# Editing a minibinder against an AsnC family regulator

The target is an AsnC family transcriptional regulator from a Rhodospirillaceae bacterium.

Target sequence: MSEIDKVVVDILEQLATKQSIISYKNLADRAGIVSPGKIYKITKILENLIIEDHSNNRPLLSALVVGRGGIPGRGFFQLCKNIKRYFGPETGPQAKVFHELEKKLVYDSKTF

Starting binder: MSVKEIIKDLREIKEAFKRRENVLDKIANLIKKLREAGKEKKYIEVRDKVLKILALGAGIEFKEPIDEGLKEVIRKIEELIEEVEREQ

Modelled complex:
């Protein structure tokens, strides 16, 4: 795991404790990810995190990262479908409910 | 996590669907329990099937007849309960 990956995880863990979300751009900025390819770079980190969290049966920290409208990009749902964690279309009410579930799982992991 | 505990939680989810209650909290709680119980295939399979049921249920809220979609969700939960019983 790179130093940038550790920074991204630390930011997401802090957000989980505060029950907060963050945009792709603001996360990349806070992690110190620079152009060119800033959004591509943060997206690849988040994809690897989804795979790692899923394979360890953990809540998906990447669910805290959203685009406009407060929902993750389609790539989040595509990857979750490919690894057999999500079973609906990439938009619409099923995607919204899945996203709410994953956020709740993350937030509940920080309560005692 | 015992088979009886899984079945009890699935029955509670079924009843919440029937009453048009918020099922998300009950599903999240079951998934948390399955995660805490371990990484065995049996727990992962229940988690995956519950997620499929949630996706099915999320798709019926805006359609008529709602009763037919709800019957399918209930049937899928009953099938999962039977599968869990058979694996014991």
């Amino acid at each position: 795991m790179s130093e940038i990956d550790k920074v991204v995880v630390d930011i997401l863990e802090q957000l989980a404790t505060k029950q907060s979300i963050i945009s792709y751009k603001n996360l990349a900025d806070r992690a110190g990810i620079v152009s060119p390819g800033k959004i591509y770079k943060i997206t690849k980190i988040l994809e690897n995190l989804i795979i790692e969290d899923h394979s360890n049966n953990r809540p998906l920290l990447s669910a805290l990262v959203v685009g406009r409208g407060g929902i993750p990009g389609r790539g989040f749902f595509q990857l979750c479908k490919n690894i057999k964690r999500y079973f609906g279309p990439e938009t619409g009410p099923q995607a919204k409910v899945f996203h709410e579930l994953e956020k709740k799982l993350v937030y509940d992991s920080k309560t005692f | 996590m015992s088979v009886k505990e899984i079945i009890k939680d699935l029955r509670e989810i079924k009843e919440a669907f029937k009453r048009r209650e918020n099922v998300l909290d009950k599903i999240a709680n079951l998934i948390k329990k399955l995660r805490e119980a371990g990484k065995e295939k049996k727990y992962i399979e229940v988690r995956d099937k519950v997620l499929k049921i949630l996706a099915l249920g999320a798709g019926i809220e805006f359609k008529e007849p709602i009763d037919e979609g709800l019957k399918e969700v209930i049937r899928k939960i009953e099938e999962l309960i039977e599968e869990v019983e058979r694996e014991q």

All structures and binding effects here are computed, not measured.

## Step 1: Position 29

Aspartate goes in place of the binder's Asn29, a helix 2 residue with no steady target contact. The edit seems not to matter for predicted binding and is dropped. Asp29 lies near the target's like-charged Asp108, while binder Ile31 gains contact with target Leu101; neither appears to count for much.

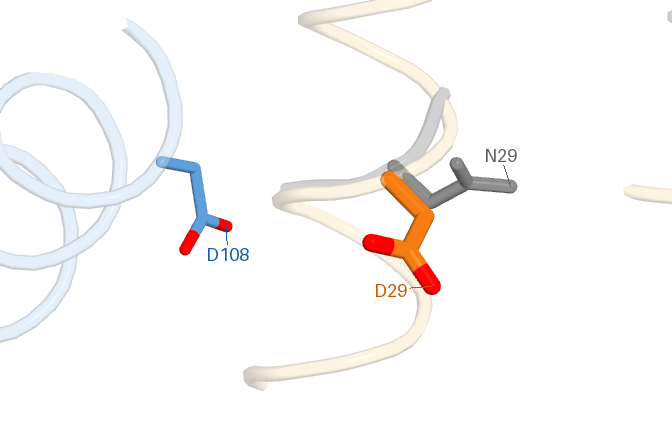
Aspartate in place of Asn29 near target Asp108, with the old side chain gray, the new one orange and target residues blue. The close-ups each come from a single predicted structure, whose polar contacts are dashed; the discussion ignores those that don't recur across predictions.

## Step 2: Positions 24 and 27

In helix 2, tryptophan goes in place of Leu24, which rests against the target's Glu100 and Leu101, and glutamine in place of Ile27, which also meets Leu101. Judged against the best design so far, the pair confers greatly diminished predicted binding and is dropped. No reliable pose emerges. Either added bulk or added polarity could spoil this nonpolar contact.

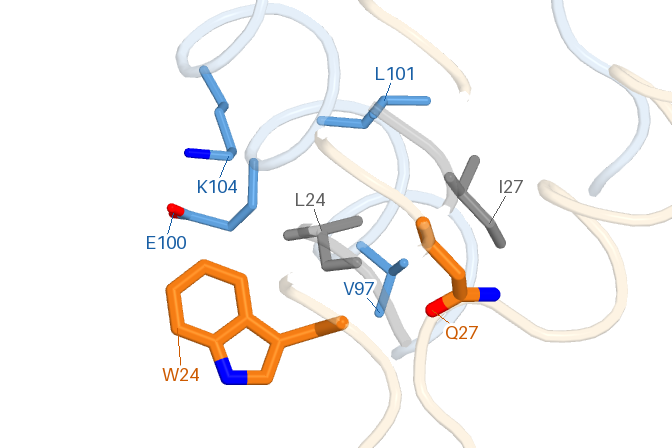
Tryptophan at 24 and glutamine at 27, overlaid on the earlier pose beside target Glu100 and Leu101.

## Step 3: Position 39

Leucine goes in place of Lys39, a loop residue hydrogen-bonded to the target's Asn56. The prediction reads as a large loss in affinity, and the edit is rejected. The binder's placement becomes uncertain. Losing the hydrogen bond need not be the cause: a branched, greasy side chain may simply suit this polar spot poorly.

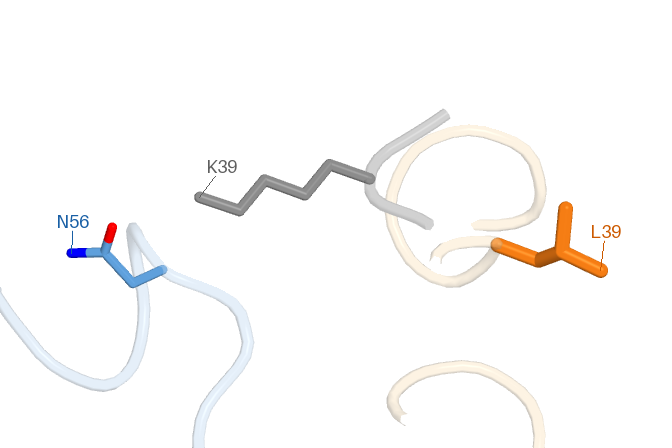
Leucine in place of Lys39, overlaid on the earlier pose beside target Asn56.

## Step 4: Position 48

Lysine goes in place of Asp48, which lies in helix 3 against the target's Phe87. Predicted affinity stands far below that of the best design so far, so aspartate stays. The complex cannot be modelled with confidence. The new positive charge is plausibly repelled by the target's nearby Lys84 and Arg85.

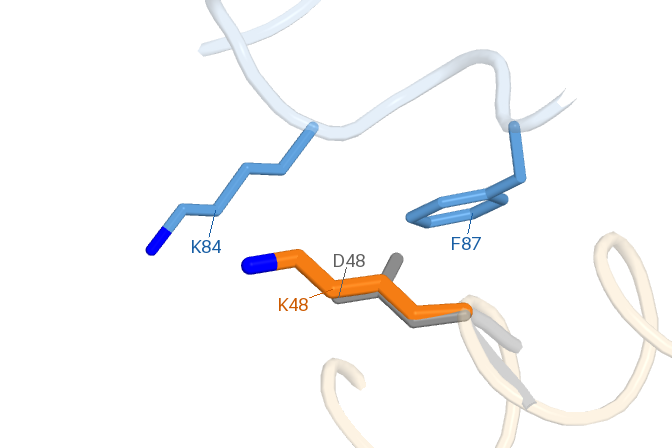
Lysine in place of Asp48, overlaid on the earlier pose beside target Lys84 and Phe87.

## Step 5: Position 24

Glutamate goes in place of Leu24, the helix 2 neighbor of the target's Glu100 and Leu101. The edit seems to hurt predicted binding badly and is discarded. No dependable pose results. A carboxylate would probably repel Glu100 and cover Leu101 poorly.

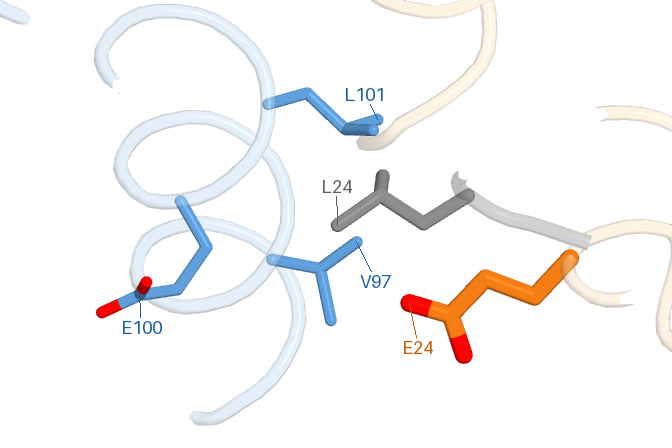
Glutamate in place of Leu24, with target Val97, Glu100 and Leu101.

## Step 6: Positions 32 and 51

Glutamate goes in place of Lys32, which grazes the target's Asp108 from helix 2, and isoleucine in place of Leu51, which meets target Phe87 from helix 3. The pair confers diminished predicted binding and is dropped. The pose is uncertain. Repulsion from Asp108 could be responsible, as could isoleucine's different branching against the ring.

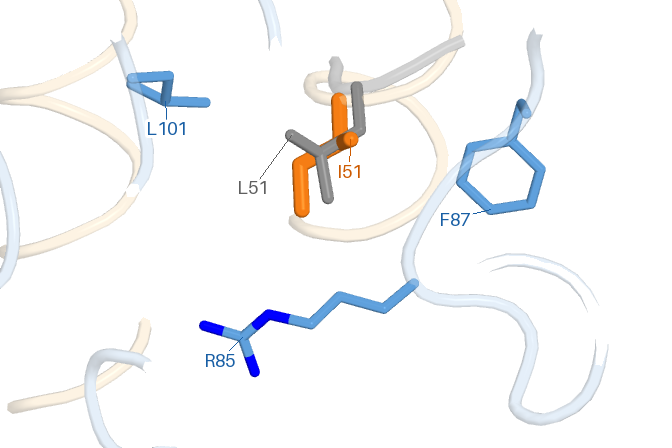
Isoleucine in place of Leu51, overlaid on the earlier pose beside target Arg85, Phe87 and Leu101.

## Step 7: Position 28

Leucine goes in place of Ala28, which sits in helix 2 against the target's Lys104. A large loss in affinity is predicted, and alanine stays. No convincing arrangement is found. The helices probably approach too closely here to admit leucine.

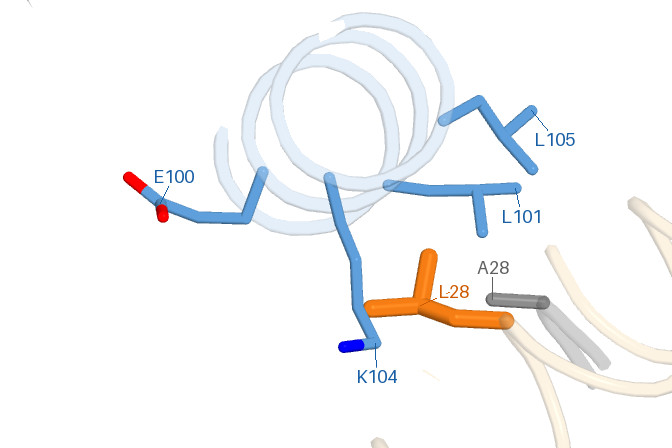
Leucine in place of Ala28, overlaid on the earlier pose beside target Leu101, Lys104 and Leu105.

## Step 8: Position 34

Glycine goes in place of Leu34, a helix 2 residue without lasting target contact. Computed affinity falls far below that of the best design so far, and the edit is rejected. The pose is unresolved, and interface contacts offer no explanation. Glycine may destabilize the helix or leave a cavity within the binder.

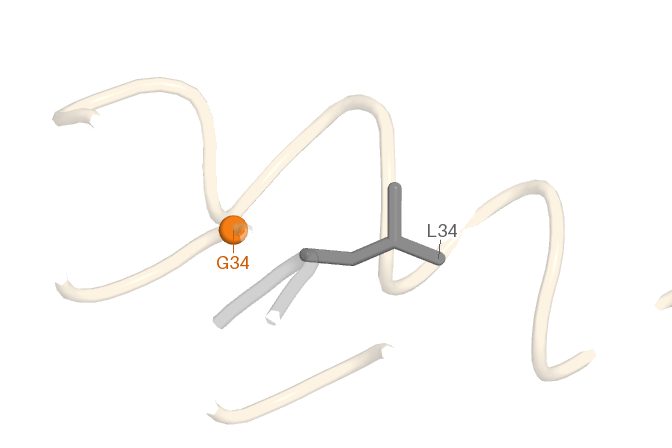
Glycine in place of Leu34, with no target residue close enough to draw.

## Step 9: Position 58

Arginine goes in place of Ala58, which nestles against the target's Gln94 and Val97 from helix 3. The edit seems to hurt modelled binding severely and is dropped. The binder finds no well-defined placement, probably because a long, charged side chain cannot fit where a methyl group sits.

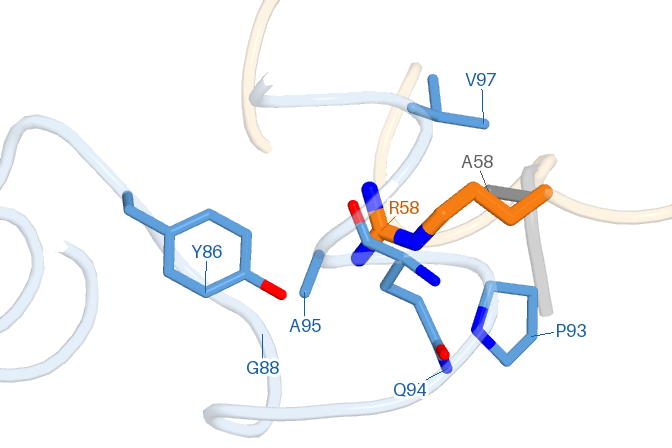
Arginine in place of Ala58, overlaid on the earlier pose beside target Pro93, Gln94 and Val97.

## Step 10: Position 48

Tryptophan goes in place of Asp48, beside the target's Phe87. It confers greatly diminished predicted binding and is discarded. No trustworthy pose emerges. Tryptophan, like lysine, removes the negative charge, which suggests that an acid suits this basic target loop better than an extra ring does.

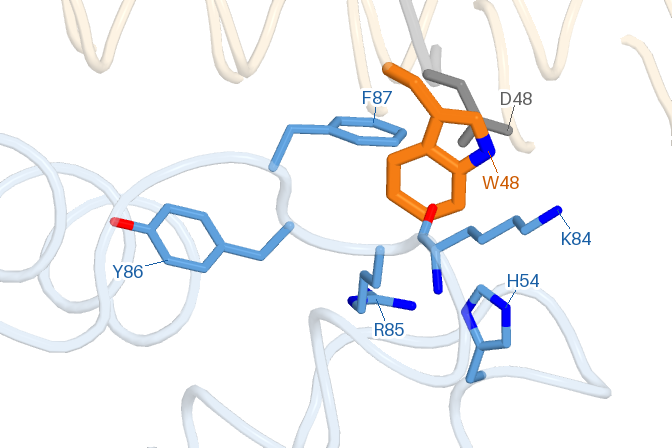
Tryptophan in place of Asp48, with target Lys84, Arg85 and Phe87.

## Step 11: Position 52

Glutamine goes in place of Lys52, another helix 3 residue touching the target's Phe87. The prediction reads as a gain in affinity, and this becomes the best design so far. Gln52 keeps the same contact, so packing does not explain the gain. Shedding a positive charge near the basic loop may help.

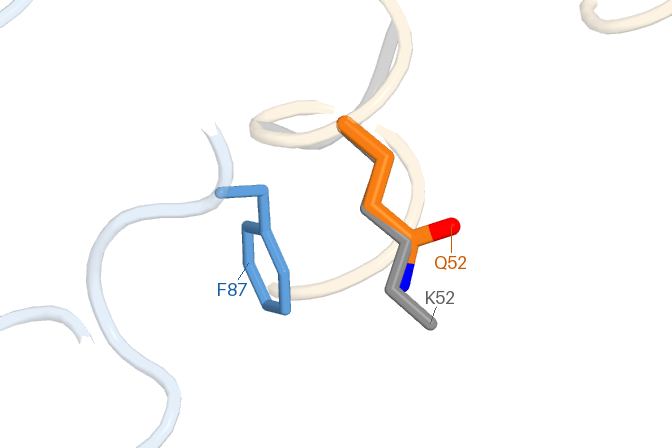
Glutamine in place of Lys52, with target Phe87.

## Step 12: Positions 39 and 48

Glycine goes in place of Lys39, now resting against the target's Asn56, and glutamate in place of Asp48, beside target Phe87. Predicted affinity stands above that of the best design so far, and both edits carry forward.

Gly39 only brushes target Asn57, while Glu48 reaches both Lys84 and Phe87. Binder Arg35 gains a hydrogen bond to the Asn57 backbone and contact with target Arg58. Binder Ala55 now meets Phe87, and binder Arg47 no longer lies close to the like-charged target Arg85. A longer acid and a more flexible loop may both help, but their contributions cannot be separated.

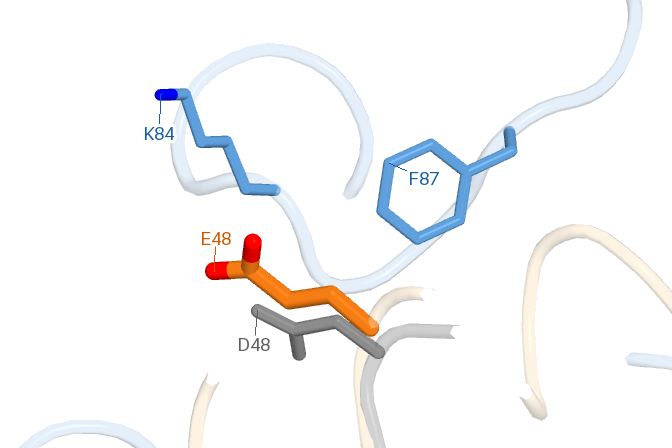
Glutamate in place of Asp48, with target Lys84 and Phe87.

## Step 13: Positions 35 and 55

Asparagine goes in place of helix 2's Arg35, which lies along the target's Asn57, Arg58 and Pro59 and bonds to the Asn57 backbone. Phenylalanine goes in place of helix 3's Ala55, beside target Phe87. The pair seems to hurt predicted binding greatly and is dropped.

Asn35 touches only Asn57, whereas Phe55 reaches target Tyr86, Phe87, Val97 and Phe98. The binder's Arg47 loses its hydrogen bond to Asn57, its Glu48 leaves Lys84, and its Ala58 leaves Gln94. The ring may wedge the surfaces apart, or asparagine may be too short.

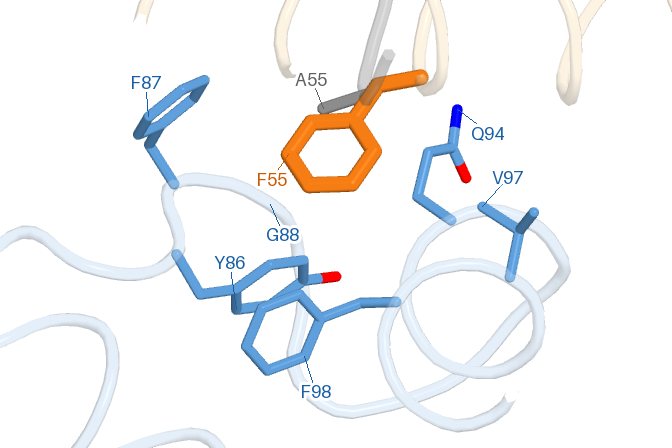
Phenylalanine in place of Ala55, with target Tyr86, Phe87, Val97 and Phe98.

## Step 14: Positions 52 and 54

In helix 3, arginine goes in place of Gln52, beside the target's Phe87, and phenylalanine in place of Leu54, against target Val97 and Leu101. Together they confer much weaker predicted binding and are rejected.

Both positions keep their partners. Binder Leu24 and Ile27 gain contact with target Lys104 and Leu101 respectively, but binder Arg35 loses its hydrogen bond and its contact with Arg58. The restored positive charge may be unwelcome, or the larger ring may shift the binder.

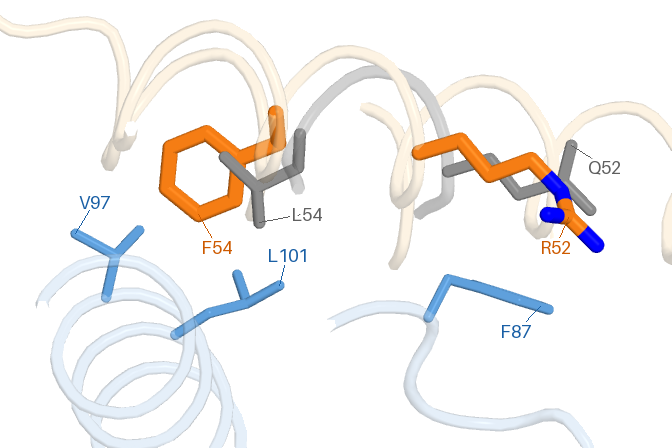
Arginine at 52 and phenylalanine at 54, with target Phe87, Val97 and Leu101.

## Step 15: Position 35

Methionine goes in place of Arg35, which spans the target's Asn57, Arg58 and Pro59 and hydrogen-bonds to the Asn57 backbone. A gain in affinity is predicted, making this the best design so far. Met35 keeps all three neighbors without the hydrogen bond. A long, neutral side chain probably preserves the packing while avoiding repulsion from Arg58.

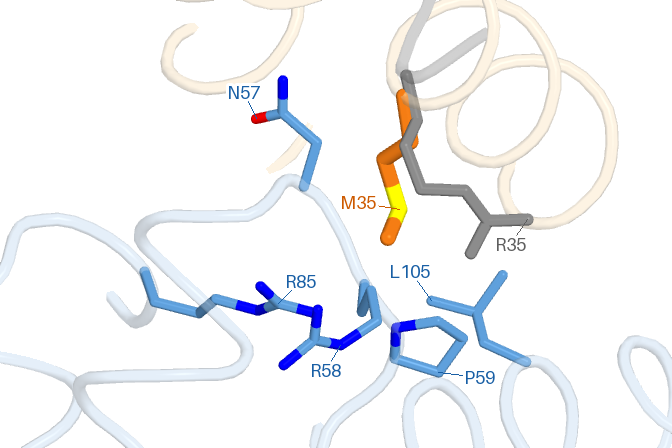
Methionine in place of Arg35, with target Asn57, Arg58 and Pro59.

## Step 16: Position 31

Phenylalanine goes in place of Ile31, which touches the target's Leu105 from helix 2. Computed affinity stands far below that of the best design so far, so isoleucine stays. Phe31 still meets Leu105, but binder Ala55 loses target Phe87. The added bulk may disturb how the two helices sit.

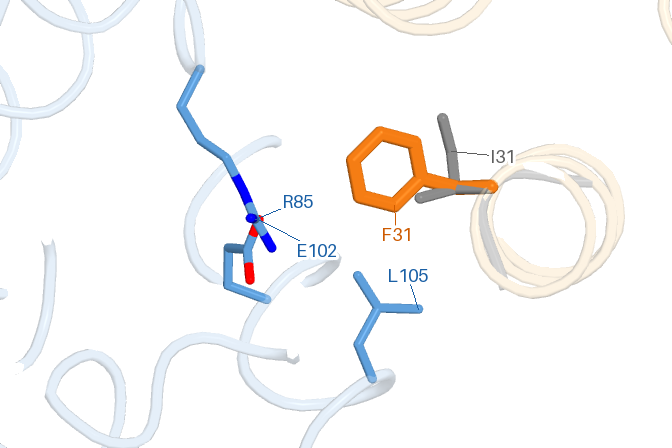
Phenylalanine in place of Ile31, with target Arg85, Glu102 and Leu105.

## What the target favors

The best design overall comes from step 15 and carries Met35, Gly39, Glu48 and Gln52. Its interface is confidently modelled, and it is predicted to bind far better than the start.

Final binder: MSVKEIIKDLREIKEAFKRRENVLDKIANLIKKLMEAGGEKKYIEVREKVLQILALGAGIEFKEPIDEGLKEVIRKIEELIEEVEREQ

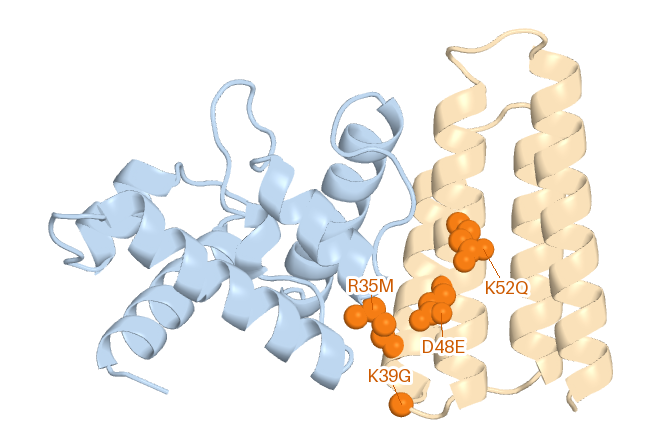
The final complex, with the target pale blue, the binder pale orange and the changed side chains as orange spheres.

Along the target's helical surface, the predictions favor compact nonpolar side chains: binder Leu24 and Leu54 on Leu101, Ile31 on Leu105, and alanines at 28 and 58 against Lys104 and Val97. Binder Asp25 adds a salt bridge to Lys104, and Phe62 covers target Pro93.

Around the target's Phe87, they favor an acid at binder position 48 and neutral Gln52, alongside Leu51 and Ala55. The target's Asn57 loop is best met by long, uncharged Met35, with hydrogen bonds from binder Arg47 and the Gly38 backbone. Gly39 is favored too, though tested only together with Glu48.

The predictions disfavor added positive charge near the target's basic loops, an acid at binder position 24, leucine at 39, glycine at 34 and extra bulk at close contacts. Every variant that introduces an aromatic ring fares far worse, although several also carry a second edit.